Interface edits in a minibinder designed against a Legionella DUF2267 protein

The target is a DUF2267 domain-containing protein from Legionella.

Target sequence: MRVTSIESSVNLTYQWLHELKDFGDFKDESQCYSVLRVIFHALRDKLPTEISSHLASQLPLVLKGVYYDGWVPSKPMTEARAFEEFLSPMAHELRNINVNGRDAVVSAIQFIIQKLEPGLTEKILHALPAHIREHVETKE

Starting binder sequence: SEELEEELEEVYEELQEVFEEMNEYFEEMLENGDEELIEDFLEKLKEFQELFERFEELLEELEEQ

Predicted complex (target, then binder):
């Protein structure tokens, strides 16, 4: 049986969901998919366009679709305003799917960054609000 | 240009419709492990891939302007 490139991309998506489940102690792959949707939308809306496009280019095909679904341009963030805009809406969405807010956000971002090229990882971290960056960079 | 922006909008609208159909299959497969949906899902994902490639080309062209 041959595995096409599109089937390989689907398998990679399942692999990401399985790994995220263990990494963040999430319930199942369906919950992980919902978590990634929330986090990708927040990243897409808060990152500079060039960095955002670069991030999307490194995702499996299904997750590229998730990334751009419902796309709307966002304003550049201020530090205080970015913290509220980044965390509060996500925490509410994640609670609706039985995911506890801040730790889940940090874990998901840590996971995503580990999947990306190191050069891009650095750019993403420096584009994030300082409070988020500090938690993501903290080991343990 | 206005022509690029119009084409991007048209491609994006079609992309969203195809993604919605593909995503319904994928979510069902994640929740229920329904192997009968895999062929329908892959067909929609292939349609999505073709539209997405055009979408990316248009987006890159607009970013260069």
């Amino acid at each position: 049986m041959r595995v096409t490139s599109i089937e390989s991309s689907v398998n990679l998506t399942y692999q990401w969901l399985h790994e995220l489940k263990d990494f963040g102690d999430f319930k199942d792959e369906s919950q992980c998919y919902s978590v990634l949707r929330v986090i990708f939308h927040a990243l897409r809306d808060k990152l500079p366009t060039e960095i955002s496009s670069h991030l999307a280019s490194q995702l499996p095909l299904v997750l590229k679709g998730v990334y751009y679904d419902g796309w709307v341009p966002s304003k550049p963030m201020t530090e205080a305003r970015a913290f509220e805009e980044f965390l509060s809406p996500m925490a509410h969405e994640l609670r609706n799917i039985n995911v506890n807010g801040r730790d889940a956000v940090v874990s998901a971002i840590q996971f995503i960054i580990q999947k990306l090229e190191p050069g891009l990882t650095e750019k993403i971290l420096h584009a994030l609000p300082a409070h988020i960056r500090e938690h993501v960079e903290t080991k343990e | 240009s206005e022509e690029l922006e119009e084409e991007l909008e048209e491609v994006y609208e079609e992309l969203q419709e195809v993604f919605e159909e593909m995503n319904e299959y994928f979510e069902e497969m994640l929740e229920n492990g329904d192997e009968e949906l895999i062929e329908d899902f892959l067909e929609k994902l292939k349609e999505f891939q073709e539209l997405f490639e055009r979408f990316e080309e248009l987006l890159e062209e607009l970013e260069e302007q």

All structures and binding outcomes here are predictions from modelled complexes of target and binder, not measurements.

Variant 1. The expectation is that Q16W/L30R greatly weakens binding. In the binder's first helix, Leu30 rests against target Tyr14, Leu17, Ser30 and Tyr33, whereas Gln16 only grazes target Asp69 and Gly70. The variant cannot be placed reliably on the target. A charged arginine plausibly suits the largely hydrophobic leucine site poorly, although the tryptophan may also contribute. The starting sequence remains the working design.

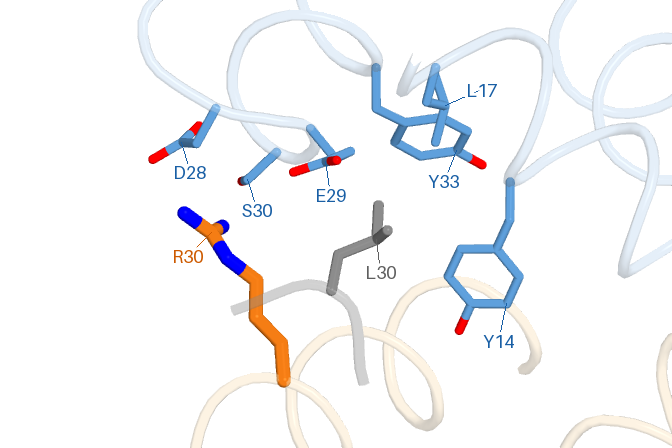
L30R, overlaid on the earlier pose near target Tyr14, Leu17, Ser30 and Tyr33, with the old side chain gray, the new one orange and target residues blue. The close-ups each come from a single predicted structure, whose polar contacts are dashed; the text goes by what most predictions agree on, which may be fewer bonds.

Variant 2. For K46R/E63L, the model predicts severely impaired binding. Both edits lie in the second helix. Binder Arg46 meets target Ile6 as the lysine did, while binder Leu63 keeps the glutamate's contact with target Thr49 but loses its hydrogen bond to target Ser53. These modest changes do not readily explain so large a decline.

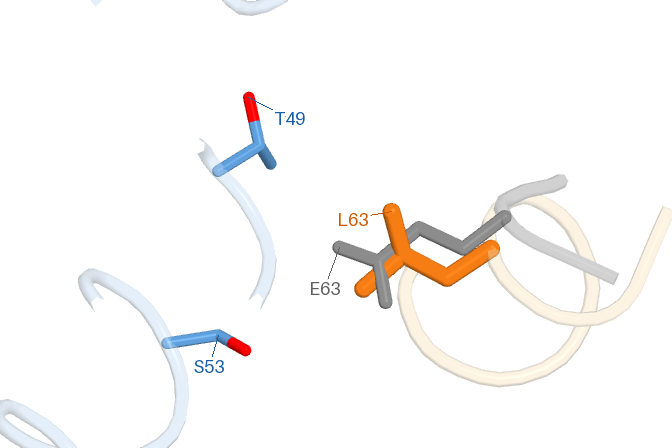
E63L beside target Thr49 and Ser53.

Variant 3. On a first reading of the model, F52E/F55V seems to hurt binding. Both second-helix phenylalanines originally lie against target Tyr68. Binder Glu52 gives up that contact and forms a salt bridge with its other neighbour, target Lys64, while binder Val55 has no stable partner. Farther along, binder Leu59 loses target Tyr68, and binder Glu63 loses target Thr49 and Ser53. The new charge pair apparently cannot repay the lost packing.

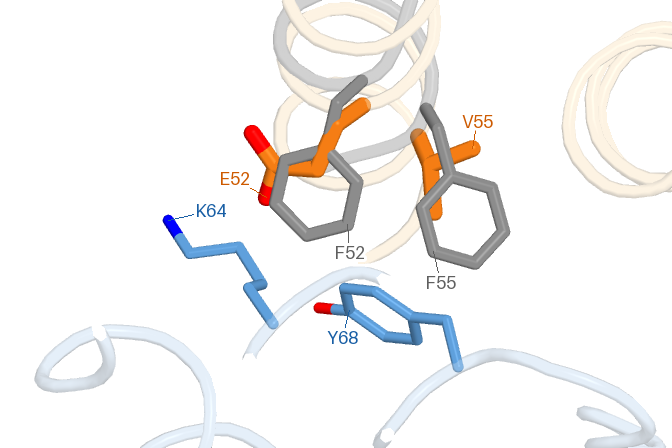
F52E/F55V with target Lys64 and Tyr68.

Variant 4. Relative to the working design, L30M/F52W is predicted to disfavor complex formation strongly. The edits alter binder Leu30, beside target Tyr14, Leu17 and Tyr33, and binder Phe52, beside target Lys64 and Tyr68. No dependable bound arrangement emerges. Since both replacements are hydrophobic, shape or size probably matters at one or both sites.

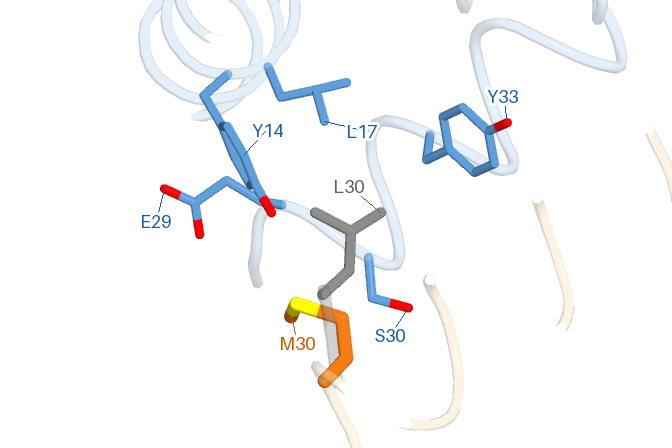
L30M, superimposed on the earlier pose, among target Tyr14, Leu17, Ser30 and Tyr33.

Variant 5. The expectation for L45Y/Q49W is much weaker binding. In the second helix, binder Leu45 contacts target Ile6, Leu61 and Val62, and binder Gln49, a turn away, also meets target Leu61. The variant's placement is too uncertain to assign new contacts. Two larger rings introduced together may crowd this surface, but neither can be blamed individually.

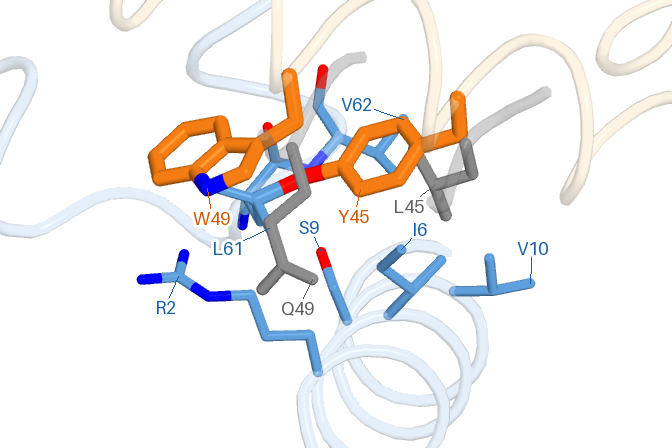
L45Y/Q49W near target Ile6, Val10, Leu61 and Val62.

Variant 6. For N23D/L45Y, the model predicts improved binding. In the first helix, binder Asp23 keeps the asparagine's hydrogen bond to target Tyr33 and adds a salt bridge with target Arg37, which now also pairs with binder Glu27. Binder Tyr45 retains target Leu61 and Val62 and exchanges Ile6 for Glu7 and Val10. Binder Phe52 gains target Leu61, although binder Glu20 approaches the like-charged target Asp69. Charge pairing and the ring's longer reach may both help. Tyrosine is evidently tolerated at position 45, suggesting that variant 5 suffered from Q49W or from the combination. Both edits enter the working design.

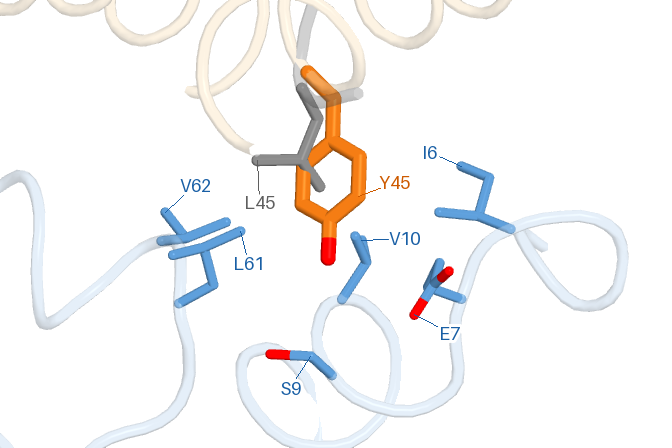
L45Y with target Ile6, Glu7, Val10, Leu61 and Val62.

Variant 7. At first sight, E27Y/D34L seems to hurt predicted binding. Binder Tyr27 stays against target Tyr33 but lacks the glutamate's salt bridge to target Arg37, and binder Glu31 gains a hydrogen bond to target Ser30. Binder position 34, in the loop, has no lasting target contact before or after. The cost could arise from fitting a bulky ring at 27 or from placing leucine in the loop; the contacts do not settle it.

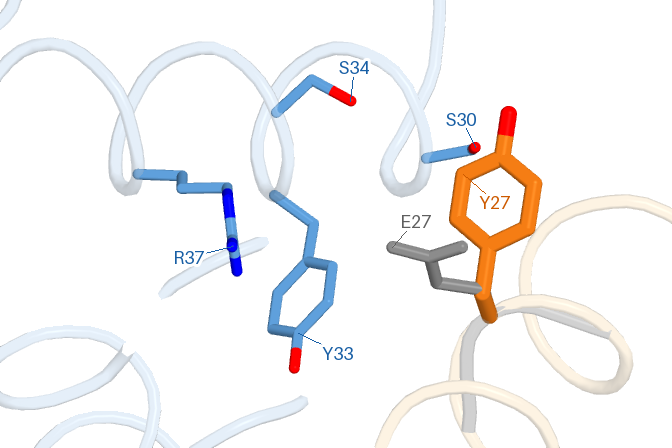
E27Y near target Ser30, Tyr33, Ser34 and Arg37.

Variant 8. Compared with the working design, F26L/F48W appears in the model to disfavor association heavily. Binder Phe26, in the first helix, nestles among target Thr13, Tyr14, Leu17, Tyr33 and Val62, while binder Phe48, in the second, covers target Leu61 and Gly65. The variant finds no convincing position. Leucine may underfill the first site, and tryptophan may be too large for the second.

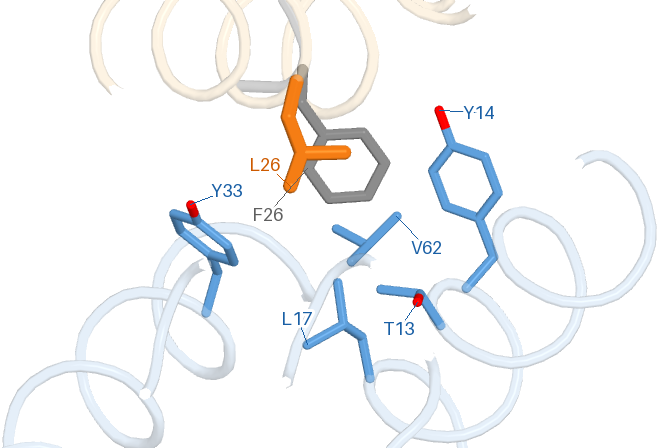
F26L among target Thr13, Tyr14, Leu17, Tyr33 and Val62.

Variant 9. E35N/F48M is expected to weaken binding substantially. Binder Glu35, early in the second helix, only brushes target Met1, so removing the binder's Phe48 ring from target Leu61 and Gly65 is the likelier cause. Glycine leaves backbone exposed, which a flat ring can cover well. This remains an inference, because the edits are paired and the new geometry is unresolved.

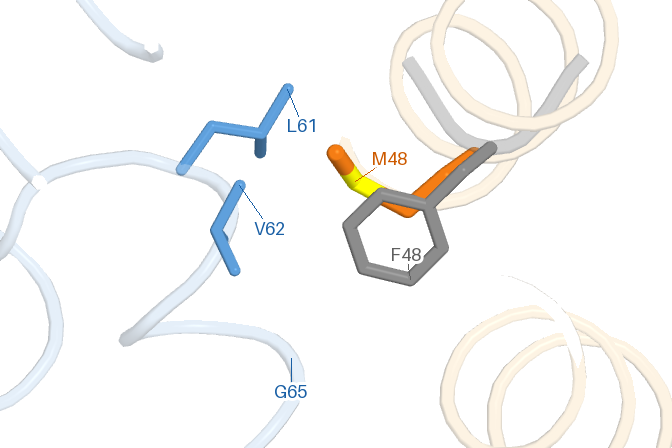
F48M, overlaid on the earlier pose, with target Leu61, Val62 and Gly65.

Variant 10. Modelling of L42K/F48I indicates greatly impaired binding. Binder Leu42 normally meets target Ile6, and binder Phe48 again loses its ring beside target Leu61 and Gly65; no trustworthy complex results. Three different replacements at 48 have now accompanied large losses, which suggests a preference for phenylalanine, though each came with another edit. Here a lysine next to a hydrophobic partner could also be costly.

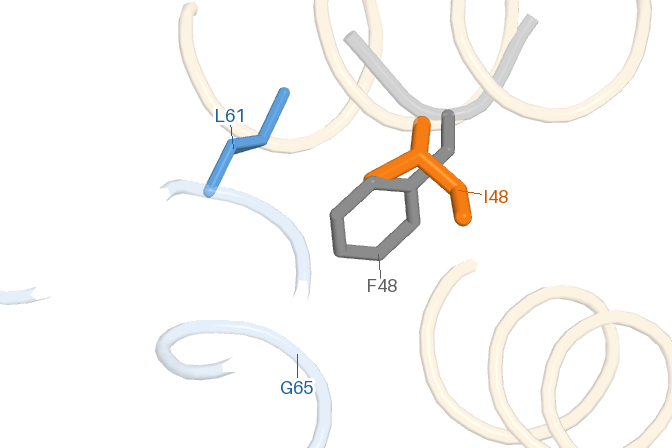
F48I, set on the earlier pose, beside target Leu61 and Gly65.

Variant 11. A first look at F19V/Q49Y suggests considerable harm to predicted binding. Binder Phe19 extends from the first helix across target Gly65, Val66 and Asp69, and binder Gln49 adjoins target Leu61. The variant's contacts cannot be established. Valine is probably too short to replace the ring, and an aromatic residue at 49 may be awkward, as suspected for tryptophan.

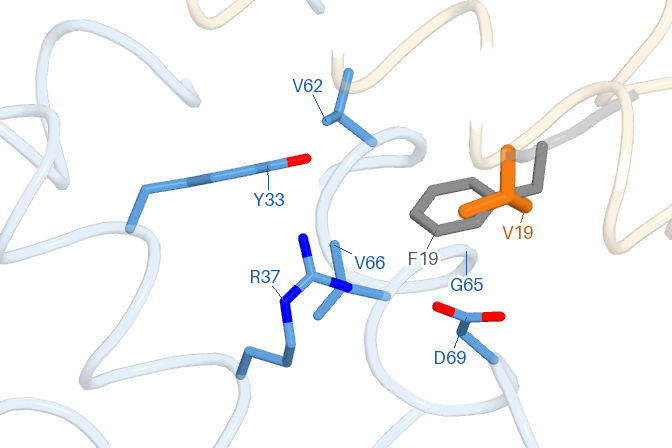
F19V near target Val62, Gly65, Val66 and Asp69.

Variant 12. Relative to the working design, E9V/L42E is computed to make complex formation far less favorable. Valine at binder position 9, in the first helix, loses a marginal contact with target Ser74. Binder Glu42 still meets target Ile6, while binder Tyr45 gains target Ser9 and loses Val62. Both charges tried at 42 accompany large declines, consistent with a preference for a nonpolar residue there, although neither was tested alone.

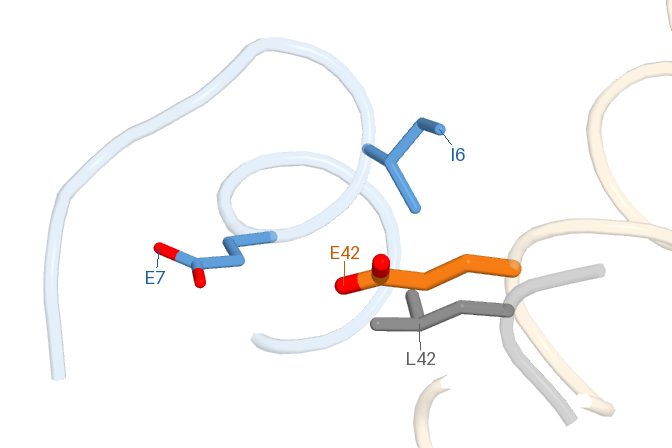
L42E beside target Ile6 and Glu7.

Variant 13. The expectation is that Q16Y/F19N weakens binding sharply. Binder Gln16 lies at the fringe of target Asp69 and Gly70, whereas binder Phe19 covers target Gly65, Val66 and Asp69. The model offers no reliable placement afterwards. Small, polar asparagine would supply little of the ring's nonpolar surface, echoing the valine variant, though a contribution from binder Tyr16 cannot be excluded.

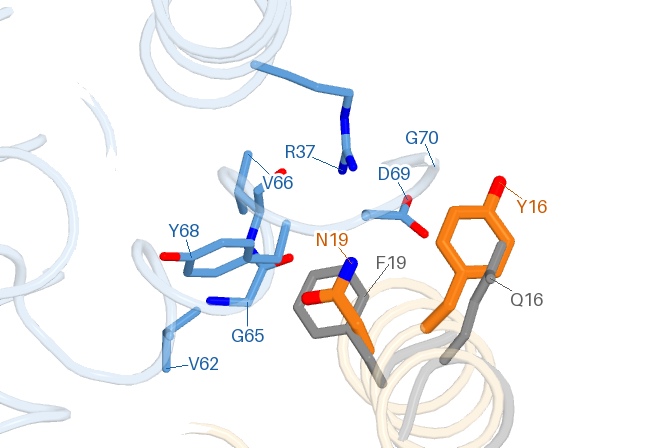
Q16Y/F19N, superimposed on the earlier pose, with target Gly65, Val66, Asp69 and Gly70.

Variant 14. For E27I/E63I, the model predicts improved binding. Binder Ile27 stays against target Tyr33 while surrendering the salt bridge to target Arg37, so that bridge seems dispensable and is a doubtful explanation for variant 7. Binder Glu63, which by now only skims target Ser53, becomes an isoleucine lying against target Thr49 and Glu50. Binder Tyr12 gains packing with target Tyr68, although binder Asp23 nears the like-charged target Asp69. Added nonpolar contact and removal of an acid near target Glu50 may explain the gain, but neither edit is isolated. The similar E63L of variant 2 had a different partner edit and background, in which there was a hydrogen bond to lose. Both isoleucines are carried forward.

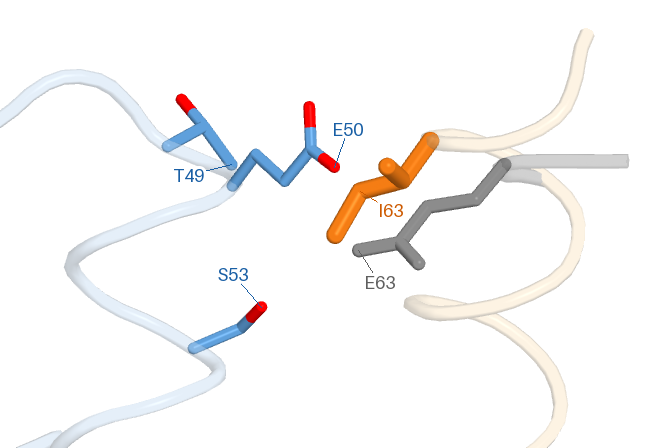
E63I with target Thr49, Glu50 and Ser53.

Variant 15. On first inspection, F19Y/D23N seems to hurt modelled binding badly. The first edit adds a hydroxyl to the binder ring covering target Gly65, Val66 and Asp69. The second restores asparagine at 23, removing the charge that pairs with target Arg37. No well-defined complex is obtained. Because the starting design is accommodated with asparagine, the hydroxyl is suspect, although the lost charge may matter as well.

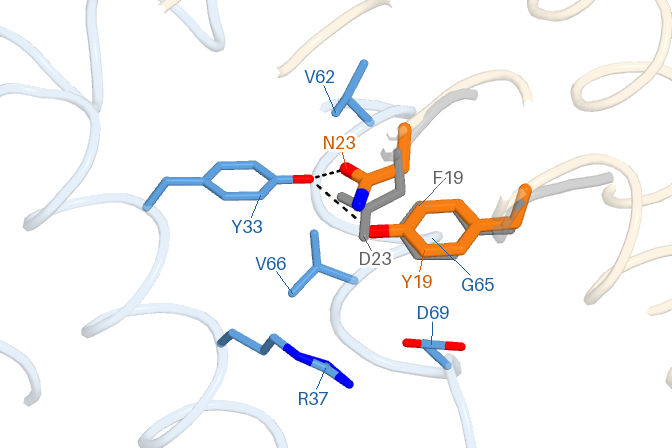
F19Y/D23N near target Tyr33, Arg37, Gly65, Val66 and Asp69.

Variant 16. Against the working design, Y12W/M29F is predicted to disfavor the complex markedly. Binder Tyr12, in the first helix, hydrogen-bonds to the backbone of target Tyr68, Gly70 and Trp71. Tryptophan lies against the last two but makes none of these bonds. Binder residue 29 only grazes target Tyr14 in either form, though binder Phe26 loses that partner. Binder Gln16 gains contact with target Asp69, while binder Asp23 is no longer near it. Loss of the backbone hydrogen bonds is the most plausible cause.

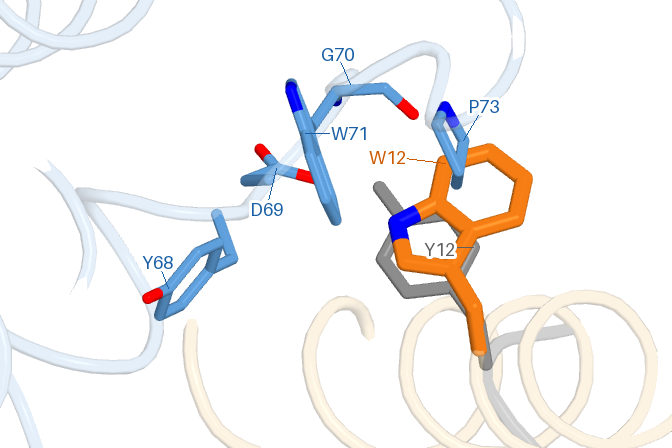
Y12W with target Tyr68, Gly70, Trp71 and Pro73.

Variant 17. E6K/F52Y is expected to leave binding essentially unchanged. Binder position 6, early in the first helix, has no persistent target contact with either charge. Binder Tyr52 meets target Leu61, Lys64 and Tyr68 just as phenylalanine does, suggesting that the site has room for a hydroxyl but gains little from it. Neither edit is retained.

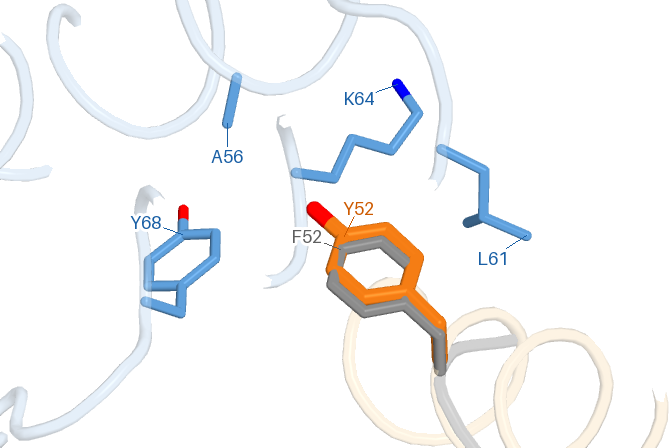
F52Y among target Ala56, Leu61, Lys64 and Tyr68.

Variant 18. The computed result for F41A/F55L is severely impaired binding. In the second helix, binder Ala41 no longer reaches target Val10, and binder Leu55 keeps target Tyr68 but loses Trp71. Binder Phe26 picks up target Val10, and binder Glu20 leaves the vicinity of target Asp69, but binder Tyr12 and Leu30 lose packing with target Tyr68 and Ser30, respectively. Shrinking two rings probably loosens the fit of both helices.

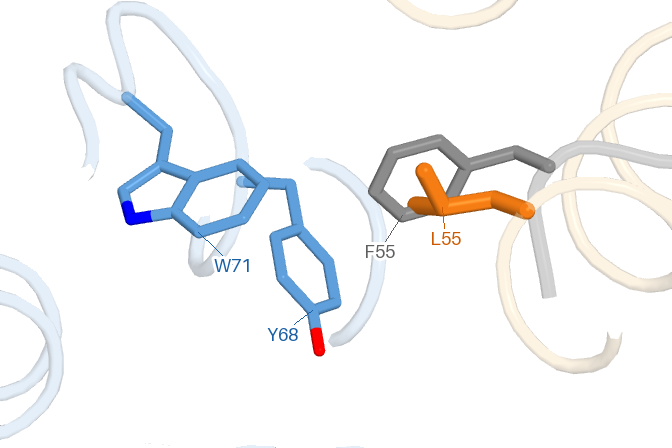
F55L beside target Tyr68 and Trp71.

The best design overall is variant 14, which carries N23D/E27I/L45Y/E63I. Its predicted binding is far better than that of the starting design, and its interface is modelled with confidence.

Final binder sequence: SEELEEELEEVYEELQEVFEEMDEYFIEMLENGDEELIEDFLEKYKEFQELFERFEELLEELIEQ

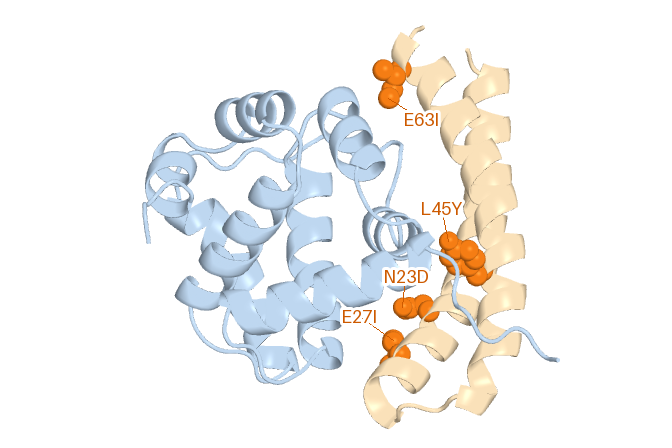
The whole final complex, with the target pale blue, the binder pale orange and the side chains changed by N23D/E27I/L45Y/E63I as orange spheres.

For this target, the predictions favor a broad, closely fitted aromatic face with a few specific polar contacts. On the binder's first helix, they favor Tyr12 for hydrogen bonds to the target backbone around Gly70, Phe19 over target Gly65 and Val66, and Met22 against target Val62. Binder Phe26 and Leu30 fill the patch formed by target Tyr14, Leu17 and Tyr33, bordered by an aspartate at 23 that engages target Tyr33 and Arg37 and an isoleucine at 27. On the second helix, binder Phe41, Tyr45 and Phe48 together cover target Val10, Leu61, Val62 and Gly65. Phenylalanine or tyrosine at 52 joins binder Phe55 and Leu59 around target Tyr68, and binder Ile63 extends the interface to target Thr49 and Glu50.

The predictions argue against shrinking the binder's interface rings, replacing them with tryptophan, adding a hydroxyl at 19, placing charge at 30 or 42, or introducing a large aromatic residue at 49. Because every variant contains two edits, each of these preferences is an inference from combinations.